The target is a bacterial glutaredoxin arsenate reductase: MTTTIKNILFICTGNSCRSIMAEAILARLGGGRYCAYSAGSHPAGVVNPNTLELLAAKGHDIAGFSSKSWDGFTNPGAVEMDLIITVCDNAAGEACPIWLGHPENAHWPFPDPAVFRGSADEIRAHYAQIYERIDARIQKFLDDVEDIEDAG

The starting design is a 90-residue minibinder: GNHPPETKEEFIDFIHYLMSSSYTPKRKKEIAKNYDKSFKKDLEEYKQNTRNFLEETYLEELKKLGISVEEAVEELAKLFEKDVKKLKNQ

Predicted starting complex, target first:
């Protein structure tokens, strides 16, 4: 009854900042009800070290993240996603692949932290601000699901 | 924890830890497989990415520790090369 897992794939262009943050946050907050994944339309190939510094400071395990193409989620035999969430404007504007299993789609745009310029402290604060906005949005998503289940 | 590094050695180890999560074992294996063809290019890319990161967010810490950006980049590059060569020999 309560063991159904929902697979959620977070997409951004590079899969190095916002989608990595979202994957980490859902992995922490999802409580075994969700499996978090991330990918990019034009992956950077490396995870942004500013993102990794922030996630480590927030207590996340950072060893398992990678910057990778969304194509790996459309191949035969790939894990089927229940929900695809785009977290950046560039990925939303690109031709999306045809996903296996006809997942639901959502768009939660956040600014790209990697383009921000400032002092070191301002850069760190900006990454943290984006993280907190993503965290709040995922927490709201989880709360909304729980409220629907309780009302039903 | 999240305490700041107090020595040069602690700083290099901390940045290496972050960069090893950025350049994952899988990514380093790919670089190792293509070592003879592209390692020089891959190393310069690693150095430039590391330089950019340090210049953006660690200039004051480097000054406090008495380390130049280039000095730190070269030490991290040696650790990166050691990791890749280890994987090449497997």
């Amino acid at each position: 009854m309560t063991t159904t897992i929902k697979n959620i794939l977070f997409i951004c262009t590079g899969n190095s900042c916002r989608s990595i943050m979202a994957e980490a946050i859902l992995a922490r907050l999802g409580g075994g009800r969700y499996c978090a994944y991330s990918a990019g339309s034009h992956p950077a190939g490396v995870v942004n070290p500013n993102t990794l510094e922030l996630l480590a400071a927030k207590g996340h395990d950072i060893a398992g993240f990678s910057s990778k193409s969304w194509d790996g989620f459309t191949n035969p035999g790939a894990v089927e996603m229940d929900l695809i969430i785009t977290v950046c404007d560039n990925a939303a504007g690109e031709a999306c692949p045809i996903w296996l299993g006809h997942p639901e789609n959502a768009h939660w745009p956040f600014p790209d932290p990697a383009v921000f310029r400032g002092s070191a402290d301002e850069i760190r604060a900006h990454y943290a601000q984006i993280y907190e906005r993503i965290d709040a949005r995922i927490q709201k998503f989880l709360d909304d699901v729980e409220d629907i289940e309780d009302a039903g | 924890g999240n305490h700041p590094p107090e020595t040069k050695e602690e700083f290099i180890d901390f940045i290496h830890y972050l960069m090893s999560s950025s350049y994952t074992p899988k990514r380093k294996k790919e670089i190792a497989k293509n070592y003879d063809k592209s390692f020089k290019k891959d190393l310069e890319e690693y150095k430039q990415n590391t330089r950019n990161f340090l210049e953006e967010t660690y200039l004051e810490e480097l000054k406090k520790l008495g380390i130049s950006v280039e000095e730190a980049v070269e030490e991290l590059a040696k650790l990166f090369e050691k990791d890749v060569k280890k994987l090449k020999n497997q």

The site centres on a target loop carrying Val46 and Val47 and the helix that follows, with Pro49, Asn50, Leu52 and Glu53. Target Ile62, in another loop, and Ile123 and Arg124, on a separate helix, extend the surface. The binder meets it with its first two helices and the loop between them. All structures and binding effects here are model predictions, and experiments might show something different.

## Trial 1: position 18

Phenylalanine goes in place of Leu18, which sits on the binder's first helix and rests against target Leu52 and Glu53. The prediction flags a possible loss of affinity.

The variant has no reliable modelled placement, so its contacts are unknown. A rigid aromatic ring may fit less easily than leucine against the target helix. Leu18 stays.

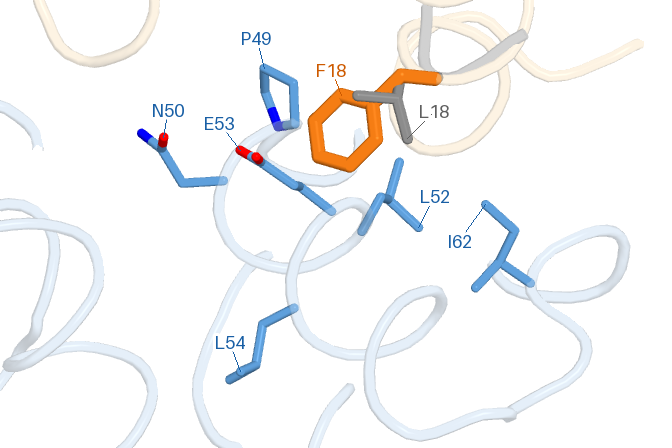
Phenylalanine in place of binder Leu18, overlaid on the earlier pose near target Pro49, Leu52 and Glu53, with the old side chain gray, the new one orange and target residues blue. Only one of the repeated predictions is pictured each time, with dashes for its possible hydrogen bonds; the discussion ignores those that don't recur across predictions.

## Trial 2: position 53

On the binder's second helix, methionine goes in place of Phe53, whose ring lies against target Pro49 and Asn50. The modelled interaction loses strength against the starting design.

No dependable arrangement of the complex emerges. Aromatic rings often stack well on proline, and methionine, though hydrophobic, offers no flat face, which may be the cost here.

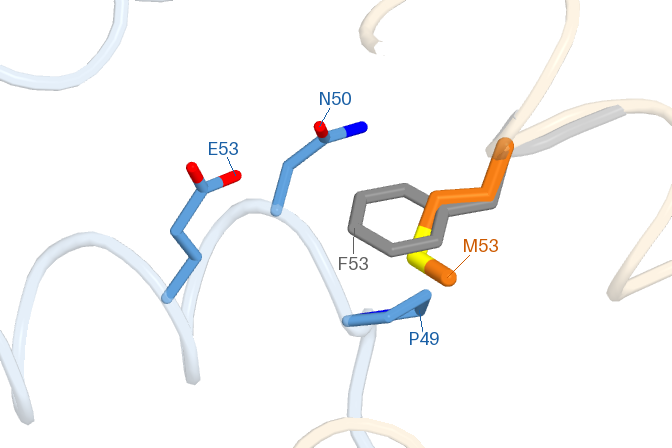
Methionine in place of binder Phe53, overlaid on the earlier pose beside target Pro49, Asn50 and Glu53.

## Trial 3: position 53

Tyrosine in place of binder Phe53 adds a hydroxyl to the ring that covers target Pro49 and Asn50. Introducing it decreases predicted affinity.

How this variant docks is uncertain. An aromatic ring alone seems insufficient, perhaps because the hydroxyl finds neither room nor a polar partner. Phe53 stays.

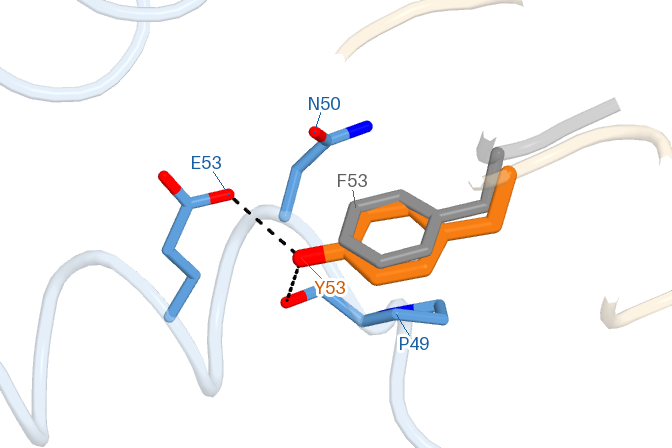
Tyrosine in place of binder Phe53, with target Pro49, Asn50 and Glu53.

## Trial 4: position 58

Glutamate goes in place of Tyr58, a residue of the binder's second helix that leans on target Glu53 and hydrogen-bonds to it. The computed result points to a possible affinity loss.

The model cannot place this variant with confidence. The substitution removes a ring and a hydrogen-bond donor and would bring a negative charge near target Glu53, so repulsion is a plausible cause. The starting design stands.

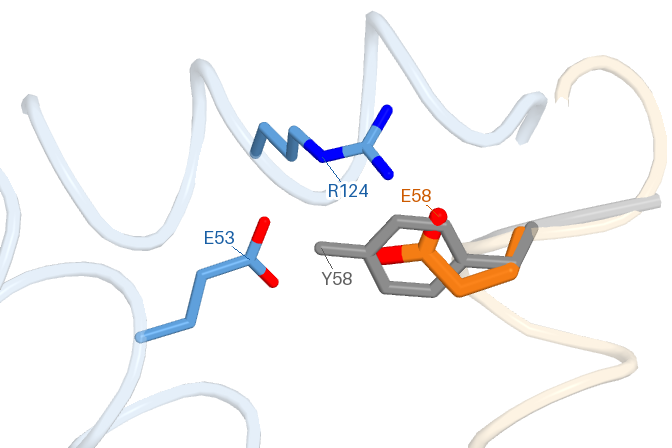
Glutamate in place of binder Tyr58, overlaid on the earlier pose near target Glu53 and Arg124.

## Trial 5: position 14

Tyrosine goes in place of Phe14, on the binder's first helix, where the old ring makes no consistent contact with the target. The predicted interaction gains strength over the starting design.

Tyr14 hydrogen-bonds to target Glu53, while binder Leu18 loses touch with target Leu52. The added hydroxyl probably lets an otherwise idle ring reach the carboxylate as a donor. This variant becomes the best design so far.

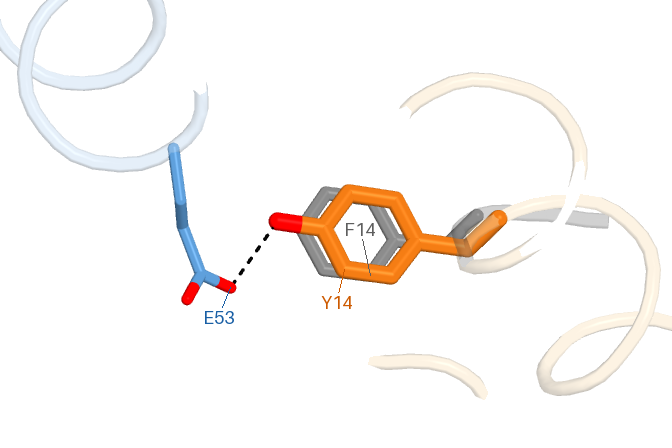
Tyrosine in place of binder Phe14, with target Glu53.

## Trial 6: position 22

Methionine goes in place of Ser22, at the end of the binder's first helix. The serine hydrogen-bonds to the backbone of target Val47 through both its side chain and its own backbone. Introducing methionine sharply decreases predicted affinity relative to the best design so far.

There is no trustworthy pose to inspect. Methionine cannot replace the hydroxyl's bond, and its length may keep the backbones apart.

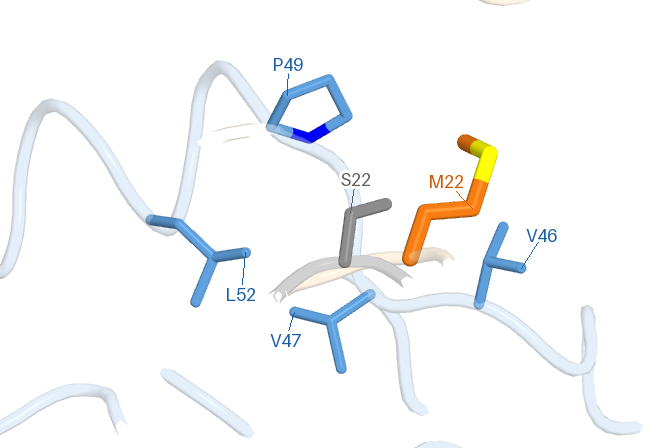
Methionine in place of binder Ser22, overlaid on the earlier pose by target Val46, Val47, Pro49 and Leu52.

## Trial 7: position 22

Valine in place of binder Ser22 puts a compact, branched side chain where the serine bonds to the backbone of target Val47. The prediction flags a possible large loss of affinity.

The binding geometry is unresolved. Since a short hydrophobic residue also fares badly, the missing hydroxyl is a likelier common cause than length. Ser22 stays.

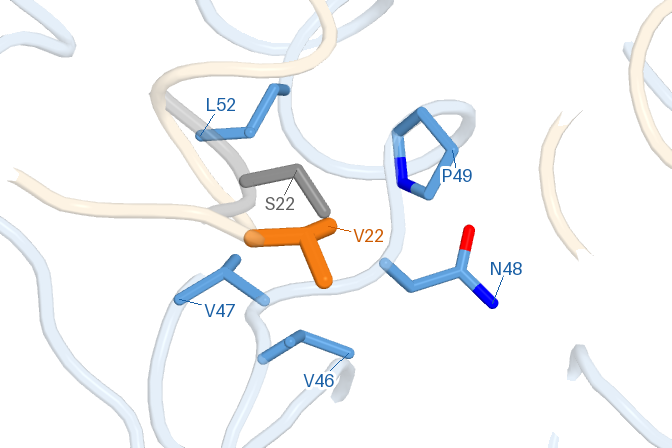
Valine in place of binder Ser22, overlaid on the earlier pose by target Val46, Val47 and Asn48.

## Trial 8: position 23

Phenylalanine goes in place of Tyr23, a binder loop residue that sits against target Val46. The modelled interaction is far weaker than that of the best design so far.

The variant finds no convincing placement. The earlier contacts do not explain the drop, because the ring is preserved and the hydroxyl has no identified partner on the target. Tyr23 stays.

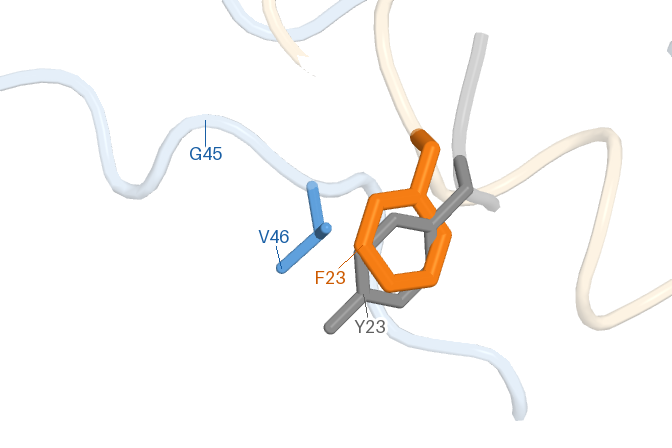
Phenylalanine in place of binder Tyr23, with target Gly45 and Val46.

## Trial 9: position 56

On the binder's second helix, phenylalanine goes in place of Glu56, which hydrogen-bonds to target Asn50 and touches target Ile123. Introducing the ring greatly decreases computed affinity.

The pose is too uncertain to give new contacts. Phenylalanine adds bulk and gives up the carboxylate, suggesting that polar bonding matters more here than extra hydrophobic surface. The substitution is dropped.

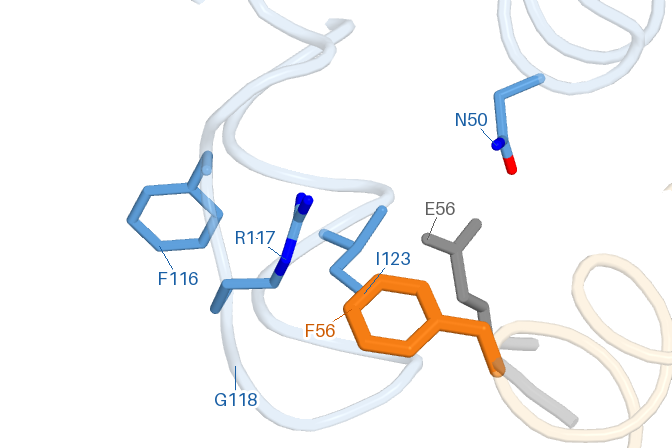
Phenylalanine in place of binder Glu56, overlaid on the earlier pose near target Asn50, Arg117 and Ile123.

## Trial 10: positions 18 and 21

The binder's first helix takes methionine in place of Leu18 and leucine in place of Ser21. Beforehand, Leu18 touches target Glu53, and Ser21 lies against target Leu52 and Ile62. The prediction flags a possible large gain in affinity.

Met18 now spans target Pro49 and Glu53, Leu21 meets target Leu52 and Glu53, and the binder shifts on the site. Binder Tyr14 gains a hydrogen bond to target Arg124, binder Arg27 bonds to the backbone of target Gly45, and binder Asn49 settles against target Val46. In exchange, binder Tyr17 leaves target Ile62, binder Met19 leaves target Pro49, and binder Glu56 gives up its bond to target Asn50.

A flexible methionine and a leucine larger than the old serine plausibly cover the nonpolar face of the target helix better. Their effects cannot be separated from each other or from the shift. Both join Tyr14 in the best design so far.

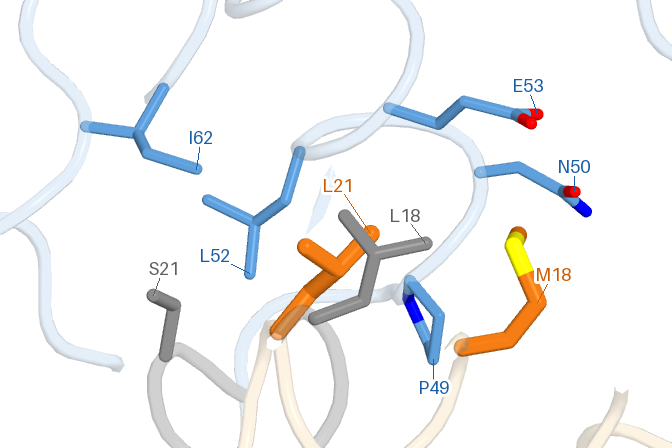
Methionine in place of binder Leu18 and leucine in place of binder Ser21, with target Pro49, Leu52, Glu53 and Ile62.

## Trial 11: positions 56 and 57

The binder's second helix takes asparagine in place of Glu56 and aspartate in place of Thr57. In the shifted pose, Glu56 hydrogen-bonds to target Asn48 and Tyr127 and touches Ala114, while Thr57 bonds to target Asn50 and rests on Ala120 and Ile123. The predicted interaction loses much of its strength against the best design so far.

Asn56 instead touches and hydrogen-bonds to target Arg117. Asp57 keeps target Asn50 and Ile123 but loses Ala120. Asparagine may be too short for glutamate's partners, and aspartate lacks threonine's methyl group, but either substitution could dominate. Neither is kept.

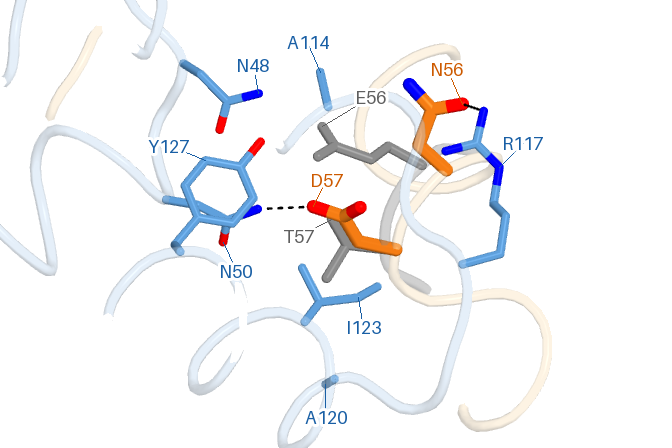
Asparagine in place of binder Glu56 and aspartate in place of binder Thr57, with target Asn48, Asn50, Arg117, Ile123 and Tyr127.

## Trial 12: position 57

Glutamine goes in place of binder Thr57, the partner of target Asn50, Ala120 and Ile123. Introducing it decreases predicted affinity by a wide margin.

Gln57 hydrogen-bonds to target Tyr127 and the backbone of Pro113 and Phe116, and lies against target Ala114, Ile123 and Tyr127. The binder moves, however: its Glu56 loses the bonds to target Asn48 and Tyr127, and its Arg27 releases target Gly45. The longer side chain appears to win contacts at the expense of a better existing network. Thr57 stays.

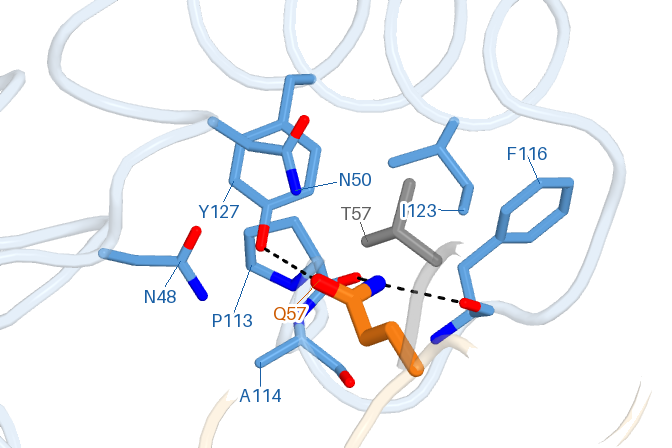
Glutamine in place of binder Thr57, with target Asn50, Pro113, Phe116, Ile123 and Tyr127.

## Trial 13: position 55

Aspartate goes in place of Glu55, on the binder's second helix, which only grazes target Arg117. The prediction suggests little or no change in affinity.

Asp55 makes the same glancing contact. Shortening a peripheral side chain while preserving its charge probably disturbs little. The best design so far keeps Glu55.

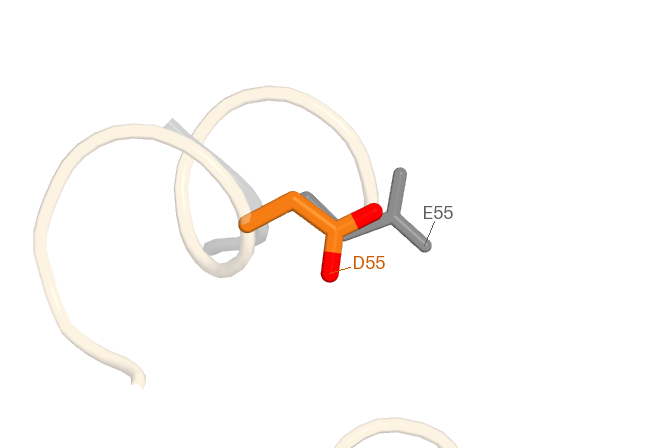
Aspartate in place of binder Glu55, with no target residue near enough to be drawn.

## Trial 14: position 56

Methionine goes in place of binder Glu56, which bonds to target Asn48 and Tyr127 and contacts Ala114. The modelled interaction falls far below the best design so far in strength.

No well-defined complex results. Methionine has roughly glutamate's reach without its carboxylate. Taken with phenylalanine and the paired asparagine substitution, this suggests a need for both length and hydrogen-bond acceptors. Glu56 stays.

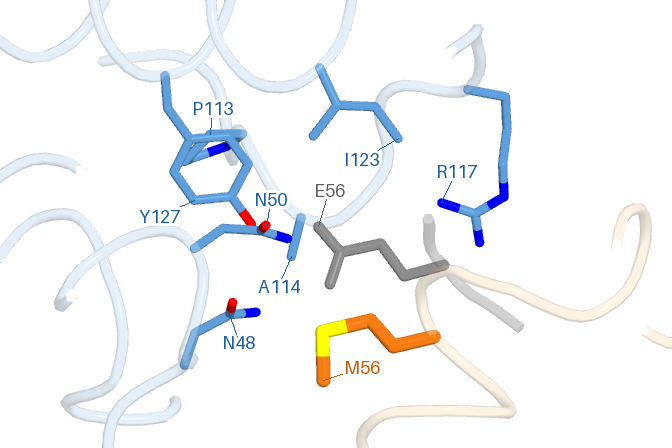
Methionine in place of binder Glu56, with target Asn48, Ala114 and Tyr127.

## Trial 15: position 22

Leucine goes in place of binder Ser22, which still bonds to the backbone of target Val47. Introducing it decreases expected affinity.

Leu22 nestles against target Val46 and Leu52, and binder Glu61 gains a bond to the backbone of target Ala120. The serine's bond disappears, as do those from binder Tyr14 to target Arg124 and binder Arg27 to target Gly45. The new contacts apparently do not repay these losses, and leucine is dropped.

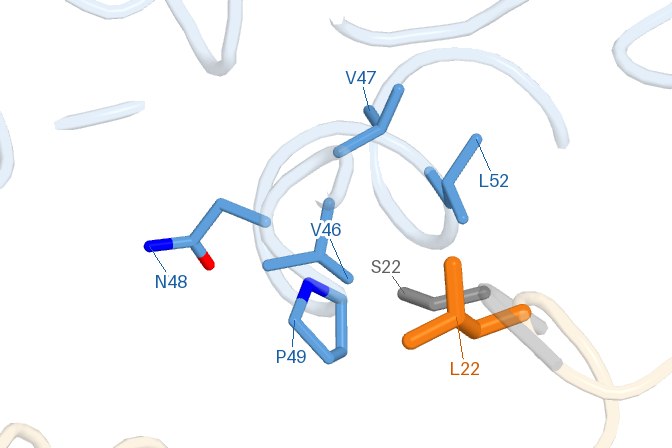
Leucine in place of binder Ser22, with target Val46, Val47 and Leu52.

## Trial 16: positions 22 and 60

The binder takes phenylalanine in place of Ser22 and glutamine in place of Glu60. Ser22 bonds to the backbone of target Val47, while Glu60, on the second helix, just brushes target Gly118 and Ser119. The prediction flags a possible large affinity loss.

The variant's position on the target is unclear. Other results at position 22 make phenylalanine the likelier cause, though glutamine is not tested alone. Neither is carried forward.

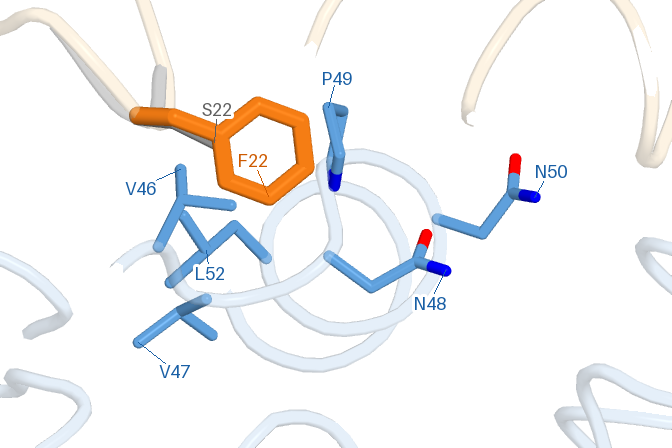
Phenylalanine in place of binder Ser22, overlaid on the earlier pose by target Val46, Val47, Pro49 and Leu52.

## Trial 17: position 24

Asparagine goes in place of Thr24, a binder loop residue with no lasting target contact. The computed interaction gains strength over the best design so far.

Asn24 only skims target Ala63, too little to explain the gain. It might favor a loop shape that supports binder Ser22 and Tyr23, but that is conjecture. The substitution is kept.

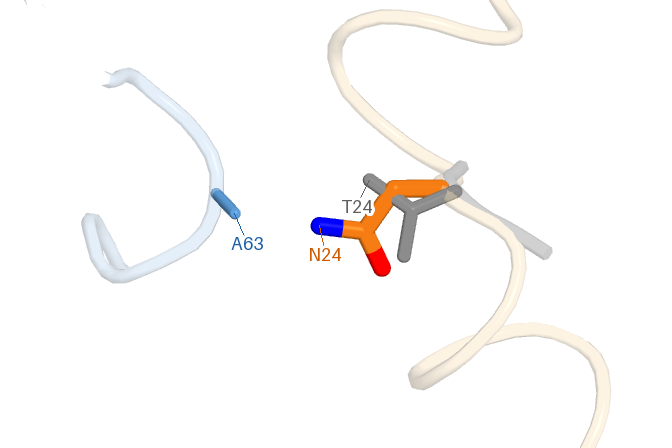
Asparagine in place of binder Thr24, with target Ala63.

## Trial 18: position 53

Lysine goes in place of binder Phe53, which rests on target Pro49. Introducing it decreases predicted affinity steeply.

The model gives no secure docking. A flexible, charged side chain is probably a poor cover for proline's nonpolar ring. With the methionine and tyrosine results, this points to a preference for a flat, wholly nonpolar group. Phe53 stays.

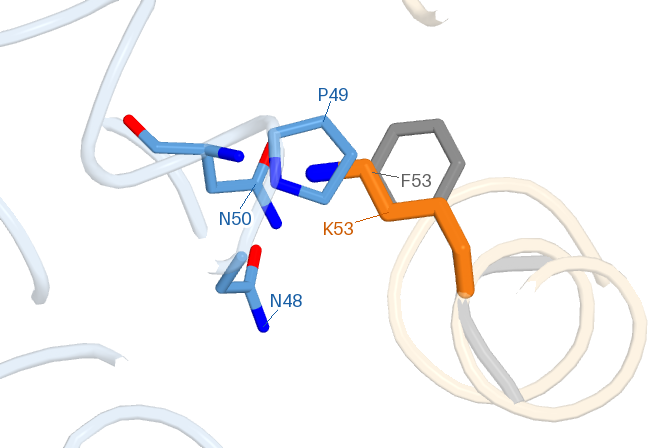
Lysine in place of binder Phe53, overlaid on the earlier pose near target Asn48, Pro49 and Asn50.

## The resulting design

The best design overall carries tyrosine in place of Phe14, methionine in place of Leu18, leucine in place of Ser21 and asparagine in place of Thr24. It ranks far above the start in predicted binding, and its interface is modelled with confidence.

Its sequence is: GNHPPETKEEFIDYIHYMMSLSYNPKRKKEIAKNYDKSFKKDLEEYKQNTRNFLEETYLEELKKLGISVEEAVEELAKLFEKDVKKLKNQ

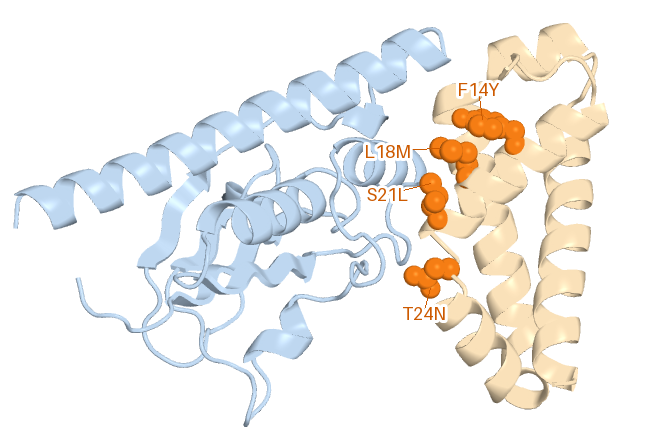
The whole final complex, with the target pale blue, the binder pale orange and side chains that differ from the start as orange spheres.

## What the target wants

Over target Pro49, Leu52 and Glu53, the predictions favor hydrophobic cover from binder Met18 and Leu21, tested as a pair, and from binder Phe53. Along the target loop, they favor a small hydrogen-bonding residue, binder Ser22, at the backbone of target Val47. Nearby, binder Tyr23 and Asn49 lie against target Val46, and binder Arg27 bonds to the backbone of target Gly45.

On the binder's second helix, the favored arrangement has the long carboxylate of Glu56 reaching target Asn48 and Tyr127, and compact Thr57 bonding to target Asn50 while touching Ala120 and Ile123. Binder Tyr58 rests on target Ala120 and bonds to target Arg124. Tyrosine at binder position 14 and asparagine at 24 each help when introduced, although neither is among the final design's main contacts.

The predictions disfavor hydrophobic replacements for binder Ser22 or Glu56, phenylalanine at 23, glutamine at 57, and methionine, tyrosine or lysine at 53. In the starting design they also disfavor phenylalanine at 18 and glutamate at 58. Even a hydroxyl needs judging by its surroundings: adding one improves predicted binding at binder position 14 and weakens it at 53.